# Nanobody substitutions against a cyanobacterial ester cyclase

This site on an ester cyclase from Cyanophyceae poses a mixed chemical problem. Its strands and loops place nonpolar leucines and prolines beside exposed backbone and side chains of opposite charge, so a binder must cover greasy surface without stranding polar groups. The binder here is a 118-residue nanobody. All structures and binding effects are computed, not measured.

Target sequence: MSDLTNKEIVAVFFEIYNNKDYQAMYRYFVPNYYDHSLPQVRSIEDAIAILKKTHASFPDIQVRIDDLIEEDNKVVFRGRFTGTQLGEFAGFPPSGLRVEFEALEIFKLENQKITASWGYWPMTEIIRQINQPSV

Starting nanobody: EVQLQESGGGLVQAGGSLRLSCAASGSISSADQAGWYRQAPGKQREVVAVIFKDGTPLYVDSVKGRFTISRDNAKNTVYLQMNSLKPEDTAVYYCNVIFRGGSFRREWGKGTLVTVSS

The two are predicted to dock like this:
């Protein structure tokens, strides 16, 4: 079985994300995965917990990959997310509103596994979309 | 401008059923989403169910399996079938529709009271 490229591994992770296939994440992440943008995420189990929380808030969330750019052992992802807020998110009660936003993430890979990441998510814009005025 | 009017609320015993209707004054066929929300005394208005233009529904966990949202674009009406009602379902229920063509626009109904007694 030939090895996946780093770009292919990141693409497979976003398939896992869309399918909520948390068990499959163990294949592509090291046990001590380090999220540089989320201080509470210092293991694969922590990462899975964050994804479960996100899916609870946006049960229909989906991501489309728009770009994957690789240099050395890093892959830059640019993608577009859509979902509907049916659970609490960032301290905001469920709005029932659809969100659509672009996000960036840099993944670091070694030996066919994601070891670390840096996420750049437009939280102000997401909050603006879920906190729309009534009129 | 579309105006919305809810009906079908009232007093019902726990375990009972009610069907809410939300009649629109104009076409809702182009509405990207419609929804039912509720507001209990002293609480914020919160989503109960939404239905998209393609007819796909989504529900909050507290009503899943008990409530069914539907929309009839030919009648310009949104429905909420509420079964197995509980006292915690007591609230004023509001419908809305959302249009995203051009700029975001959300239209609310005036609400209908649902009271579930034990």
């Amino acid at each position: 079985m030939s090895d996946l490229t780093n770009k292919e591994i990141v693409a497979v992770f976003f398939e896992i994300y869309n399918n909520k296939d948390y068990q499959a994440m163990y294949r592509y992440f090291v046990p001590n995965y380090y999220d540089h943008s989320l201080p509470q995420v210092r293991s694969i189990e922590d990462a899975i917990a964050i994804l479960k929380k996100t899916h609870a808030s946006f049960p229909d969330i989906q991501v489309r990959i728009d770009d994957l750019i690789e240099e050395d052992n890093k892959v830059v992802f640019r993608g577009r997310f859509t979902g509907t807020q049916l659970g609490e998110f960032a301290g905001f009660p469920p709005s029932g509103l659809r969100v659509e936003f672009e996000a960036l993430e840099i993944f670091k890979l070694e030996n066919q596994k994601i070891t670390a990441s840096w996420g750049y998510w437009p939280m102000t814009e997401i909050i603006r979309q879920i906190n729309q005025p009534s009129v | 401008e579309v105006q919305l009017q809810e009906s079908g609320g009232g007093l019902v015993q726990a375990g009972g059923s009610l069907r809410l209707s939300c009649a629109a004054s104009g076409s809702i066929s182009s509405a990207d989403q419609a929804g039912w929300y509720r507001q209990a005394p002293g609480k914020q208005r919160e989503v109960v169910a939404v239905i998209f233009k393609d007819g796909t529904p989504l529900y909050v966990d507290s009503v899943k399996g008990r409530f069914t949202i539907s929309r009839d674009n030919a009648k310009n009406t949104v429905y909420l079938q509420m079964n197995s009602l509980k006292p915690e379902d007591t609230a004023v229920y509001y419908c809305n529709v959302i249009f995203r063509g051009g700029s975001f626009r959300r239209e609310w109904g005036k609400g209908t009271l649902v009271t579930v007694s034990s």

Numbering is sequential along each chain, not an antibody scheme. Every substitution is in the nanobody and is compared with the parent sequence, the best design up to that point.

## 1. Phe104Tyr

Phe104Tyr, in CDR3, is inferior by the score. The parent's phenyl ring rests against target Leu97 and Gln132, whereas the variant cannot be placed reliably. The added hydroxyl may be hard to accommodate beside the leucine, and Phe104 stays.

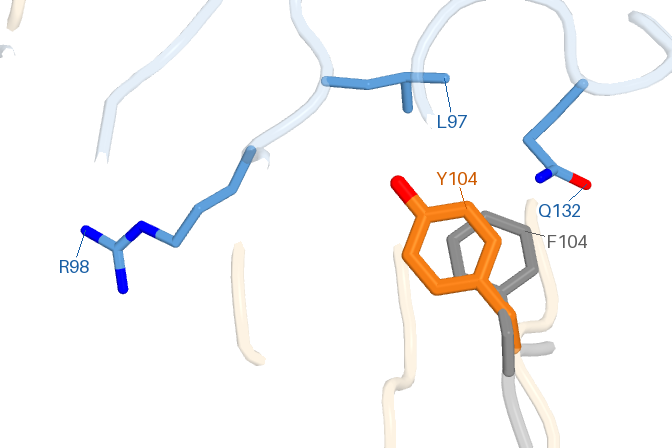
Phe104Tyr near target Leu97, Arg98 and Gln132, with the old side chain gray, the new one orange and target residues blue. Dashes in these pictures mark polar contacts in a single prediction; the text goes by what most predictions agree on, which may be fewer bonds.

## 2. Phe104Asn

With Phe104Asn, predicted affinity is essentially unchanged. The small amide gives up the contacts with target Leu97 and Gln132 and finds no lasting replacement, suggesting that the ring contributes little. The parent sequence is retained.

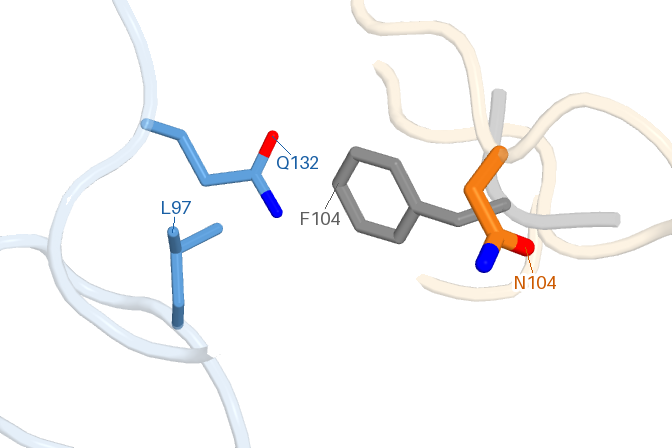
Phe104Asn with target Leu97 and Gln132.

## 3. Pro57Ala

Pro57Ala, in CDR2, comes out ahead in the prediction. Neither residue keeps contact with the target, so the effect is presumably indirect. Removing proline's backbone constraint may help seat neighboring binder Leu58, which lies against target Asp60, Thr84 and Leu86 in the starting design. Ala57 enters the parent sequence.

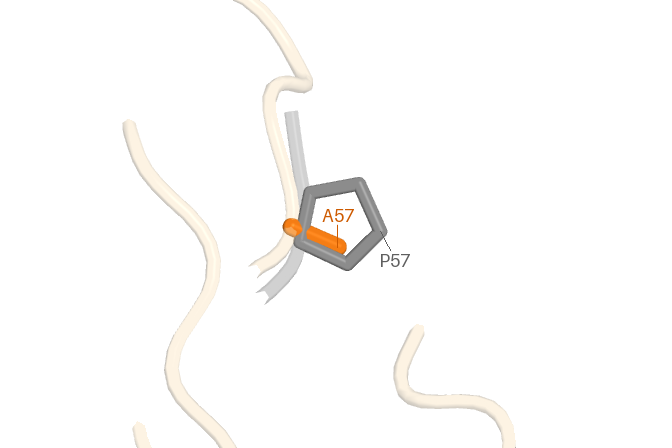
Pro57Ala, with no target residue close enough to draw.

## 4. Arg100Glu

Predicted affinity falls with Arg100Glu in CDR3. In this parent, the arginine only grazes target Leu97 and Arg98, and glutamate engages neither steadily, although its charge might seem to suit Arg98. Binder Val47 gains a backbone hydrogen bond to target Pro94 and contact with Ser95, while binder Phe52 leaves target Thr84. This apparent shift in seating may be the cost, and the substitution is dropped.

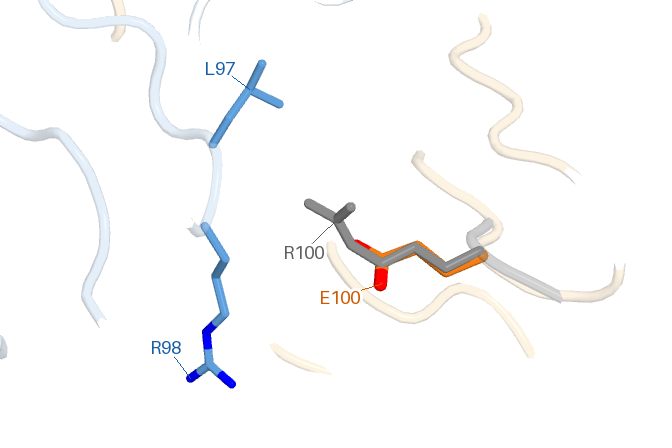
Arg100Glu beside target Leu97 and Arg98.

## 5. Phe104Asn

Phe104Asn, now on the Ala57 background, again scores level with the parent sequence. Asparagine merely brushes target Gln132 and loses Leu97, reinforcing the inference that the ring is dispensable. It is not adopted.

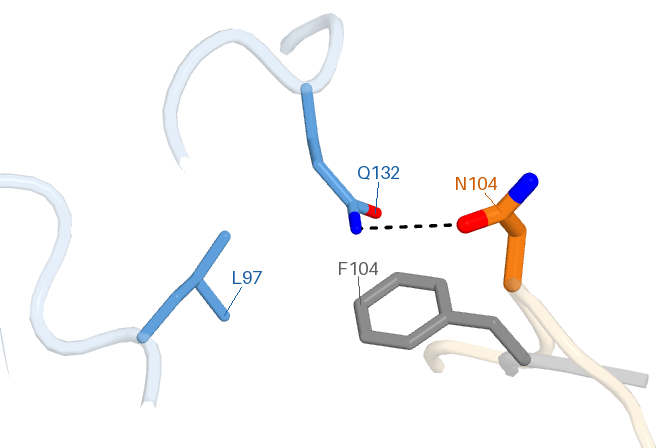
Phe104Asn alongside target Leu97 and Gln132.

## 6. Gln33Phe and Val50Tyr

Gln33Phe in CDR1 together with Val50Tyr in CDR2 is far less likely to bind, by the model. Both original residues meet target Gly96, the glutamine by a backbone hydrogen bond and the valine by close packing. The variant has no dependable docked position. Losing the hydrogen bond or crowding the glycine with aromatic rings could each be responsible, and both substitutions are discarded.

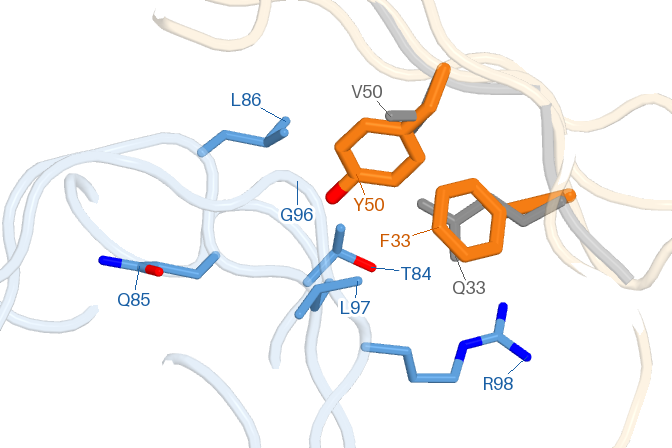
Gln33Phe and Val50Tyr laid onto the earlier design's pose, near target Thr84, Leu86, Gly96, Leu97 and Arg98.

## 7. Gln33Thr

Gln33Thr alone is far inferior by the score. The model again fails to settle on a binding arrangement. Threonine is polar but probably too short to reach the backbone of target Gly96, while the earlier phenylalanine has no group to make that hydrogen bond. Gln33 remains.

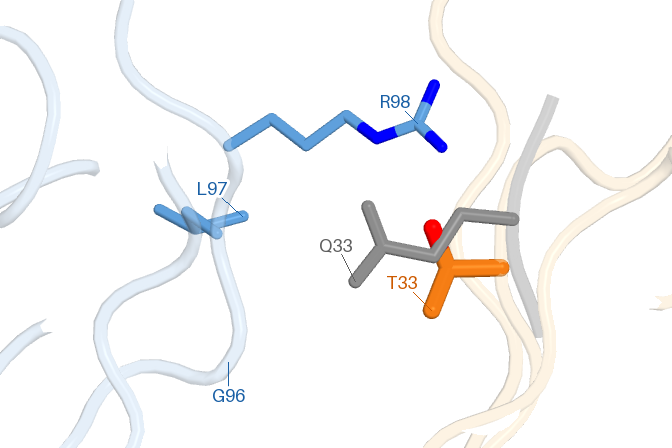
Gln33Thr with target Gly96, Leu97 and Arg98.

## 8. Arg106Ser

Arg106Ser, in CDR3, leaves predicted affinity about where it was. Arginine hydrogen-bonds to the backbone of target Ser95 and lies along Leu97, while serine only skims Val135. Binder Gln44 also loses target Pro93. These interactions appear to add little net benefit, and the parent sequence stands.

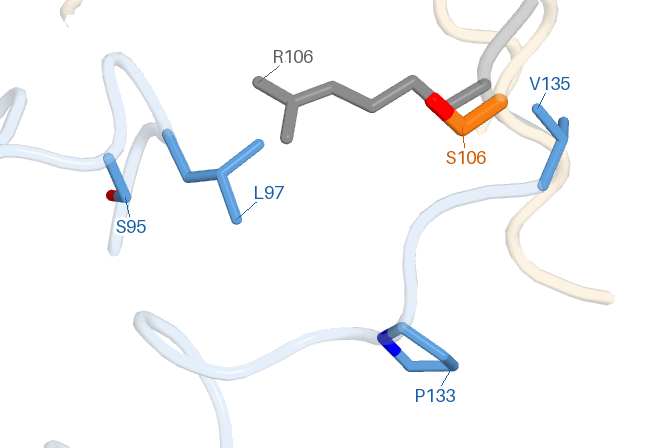
Arg106Ser among target Ser95, Leu97, Pro133 and Val135.

## 9. Arg100Gln and Arg106Ser

Combining Arg100Gln with Arg106Ser puts the variant far behind in the prediction. The parent's arginines reach target Ser95, Leu97 and Arg98, but without them no credible complex emerges. Since Arg106Ser alone is tolerated, suspicion falls on Arg100Gln or on removing both positive charges together. Neither is kept.

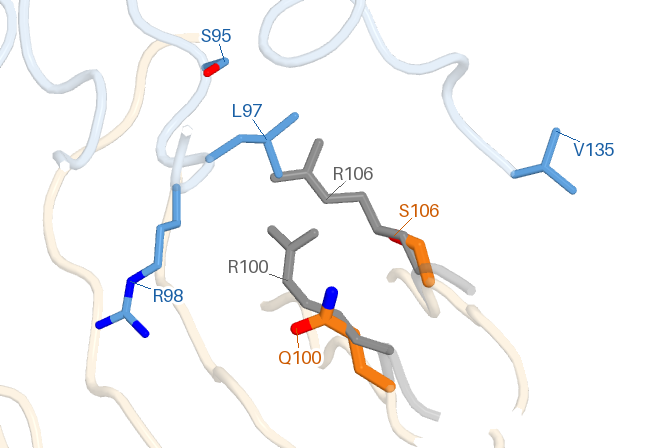
Arg100Gln and Arg106Ser laid onto the earlier design's pose, by target Ser95, Leu97, Arg98 and Val135.

## 10. Phe52Arg and Arg100Glu

Phe52Arg in CDR2, paired with Arg100Glu, is superior by the score. Phenylalanine covers target Thr84 and Arg98. Arginine still lies against Arg98, despite the like charge, and adds a salt bridge to target Asp60 and a hydrogen bond to Thr84. Glu100 has no steady partner. Elsewhere, binder Val47 gains target Ser95 and binder Gln44 loses target Pro93.

Because Arg100Glu alone is unfavorable, the gain probably comes from Arg52 or from the pairing. Both join the parent sequence.

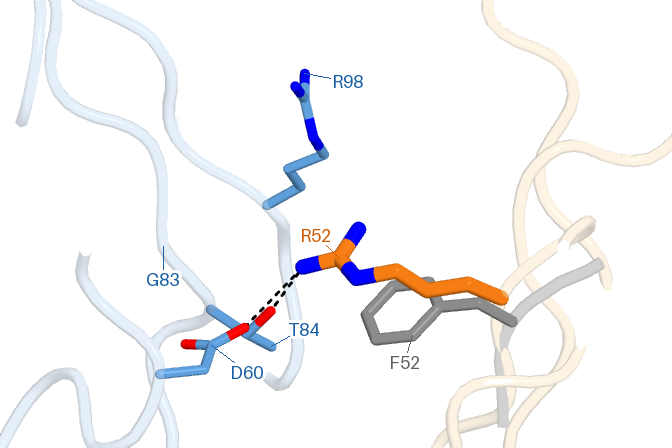
Phe52Arg with target Asp60, Gly83, Thr84 and Arg98.

## 11. Tyr59Leu

The prediction barely distinguishes Tyr59Leu, in CDR2, from the parent sequence. Either side chain makes only glancing contact with target Leu86, so the position appears peripheral. Tyr59 is retained.

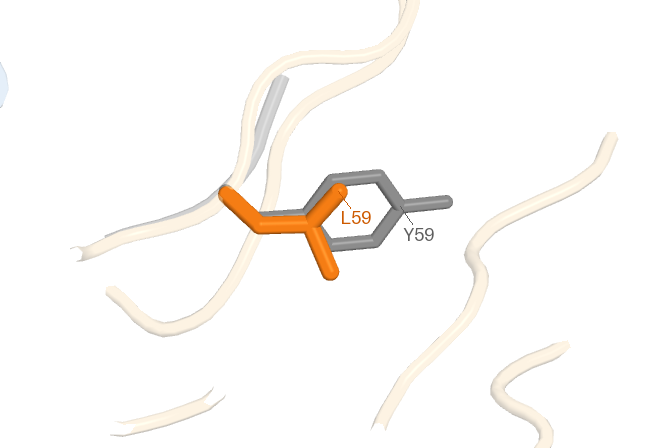
Tyr59Leu, with no target residue near enough to show.

## 12. Phe99Trp

Predicted affinity rises with Phe99Trp in CDR3. Neither ring holds a contact with the target, and binder Arg52 actually loses its salt bridge to target Asp60 and its hydrogen bond to Thr84. The contacts do not explain the gain, though the larger indole might brace the loop. Trp99 is carried forward.

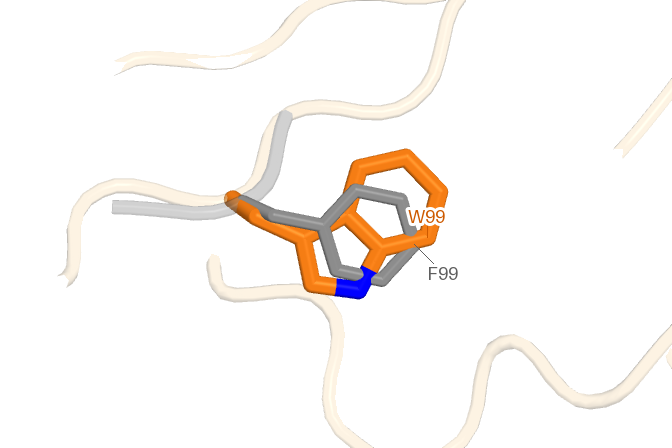
Phe99Trp, with no target residue within drawing range.

## 13. Arg105Val

Arg105Val, in CDR3, is much less likely to bind, by the model. Neither residue steadily touches the target, yet the interface rearranges. Binder Gln44 and Glu46 meet target Pro93 and Pro94, respectively, and binder Val47 gains a backbone hydrogen bond to Pro94. Meanwhile, binder Tyr37, Val47 and Leu58 lose their packing against target Ser95, Leu86 and Asp60, in that order. Arg105 may support the parent's orientation through loop shape or charge, and it stays.

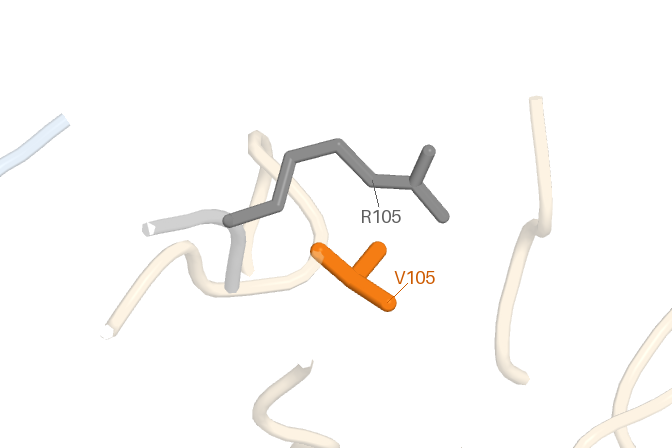
Arg105Val, with the old binder laid onto the new pose and no target residue close enough to draw.

## 14. Arg52Gln

Arg52Gln comes out behind in the prediction. Glutamine keeps contact with target Arg98, removes the like-charge pairing and hydrogen-bonds to Thr84, while binder Glu100 gains a salt bridge to Arg98. Against these attractive changes, binder Tyr37 loses its packing against target Ser95. That loss, or the missing positive charge near target Asp60, may outweigh them. Arg52 is kept.

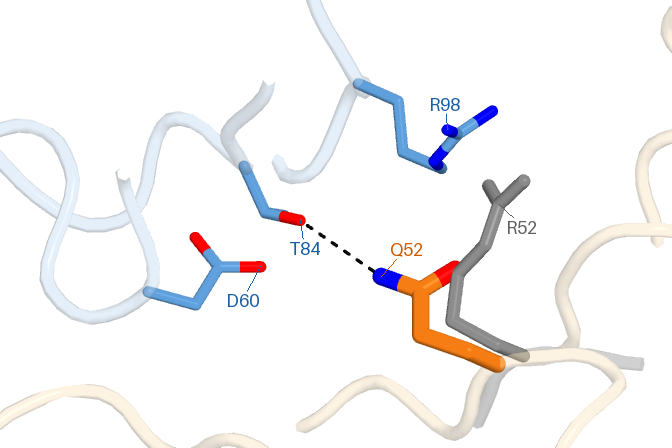
Arg52Gln near target Asp60, Thr84 and Arg98.

## 15. Ile98Phe

Predicted affinity drops steeply with Ile98Phe in CDR3. Isoleucine is only just in reach of target Leu97, whereas phenylalanine presses against it. Binder Arg106 also gains Leu97, and binder Trp108 meets target Ser134. The added contacts do not account for the decline, but the bulkier ring may distort the base of the loop. Binder Ile98 remains.

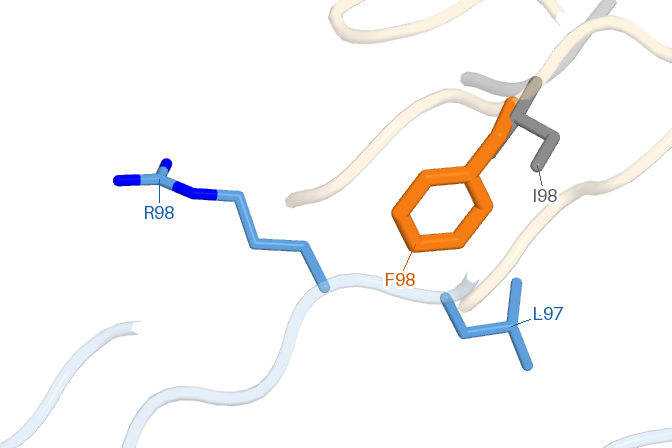
The binder's Ile98Phe beside target Leu97 and Arg98.

## 16. Arg105Gly

Arg105Gly is inferior by the score. Unlike arginine, glycine faintly touches target Val135. The contacts with target Pro93 and Pro94 seen with valine return, while binder Tyr37, Val50 and Leu58 lose their packing against target Ser95, Gly96 and Asp60, respectively. A similar shift with such different replacements suggests that losing the arginine is the cause. The parent sequence is unchanged.

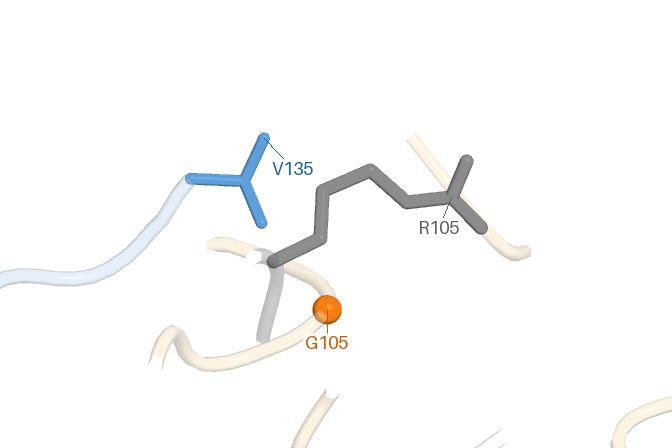
Arg105Gly near target Val135, with the old binder laid onto the new pose.

## 17. Leu58Ser

Leu58Ser, in CDR2, is less likely to bind, by the model. Leucine fits against target Asp60 and Thr84, while serine makes only marginal contact with Asp60 and Leu86. The short polar side chain probably leaves this patch poorly covered, so Leu58 stays.

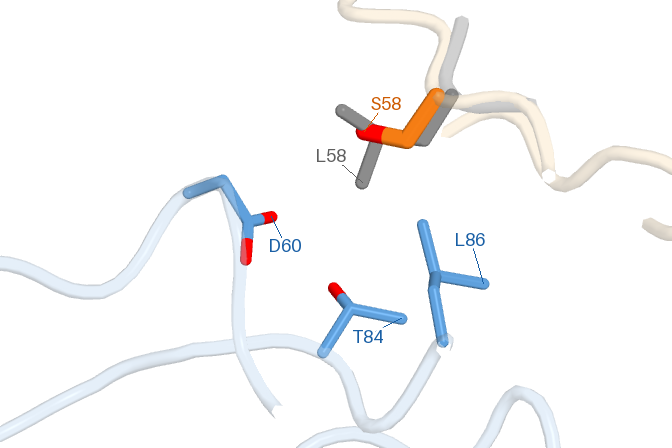
Leu58Ser with target Asp60, Thr84 and Leu86.

## What this target wants from a binder

The best design is variant 12, carrying Phe52Arg, Pro57Ala, Phe99Trp and Arg100Glu. It is far superior to the start by the score, and its interface is modelled with confidence.

Final nanobody: EVQLQESGGGLVQAGGSLRLSCAASGSISSADQAGWYRQAPGKQREVVAVIRKDGTALYVDSVKGRFTISRDNAKNTVYLQMNSLKPEDTAVYYCNVIWEGGSFRREWGKGTLVTVSS

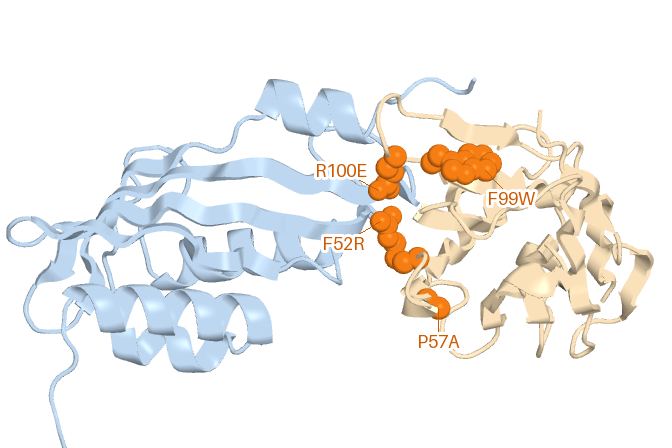
The final complex, with the target pale blue, the binder pale orange and side chains that differ from the start as orange spheres.

The predictions favor polar side chains long enough to reach the target's backbone: binder Gln33 to Gly96, and framework Tyr37 to Ser95. Compact nonpolar residues surround them, with binder Val47 against target Leu86 and Pro94 through Gly96, Val50 over Gly96, and Val60 on Leu86. Of these residues, only Gln33 is tested alone. The model also prefers leucine to serine at binder position 58, against target Asp60 and Thr84, and arginine at 52, beside target Arg98, in a design that also carries Glu100.

Away from steady contact, the predictions favor binder Ala57, Trp99 and Arg105, probably for indirect reasons. Binder Tyr59, Phe104 and Arg106 each tolerate a smaller replacement. The changes to avoid, by the model, are shortening Gln33, placing aromatic rings at both 33 and 50, enlarging Ile98 or Phe104, removing Arg105, and replacing Arg100 while Phe52 remains. New contacts do not reliably raise predicted affinity, especially when they come at the expense of packing around target Ser95 and Gly96.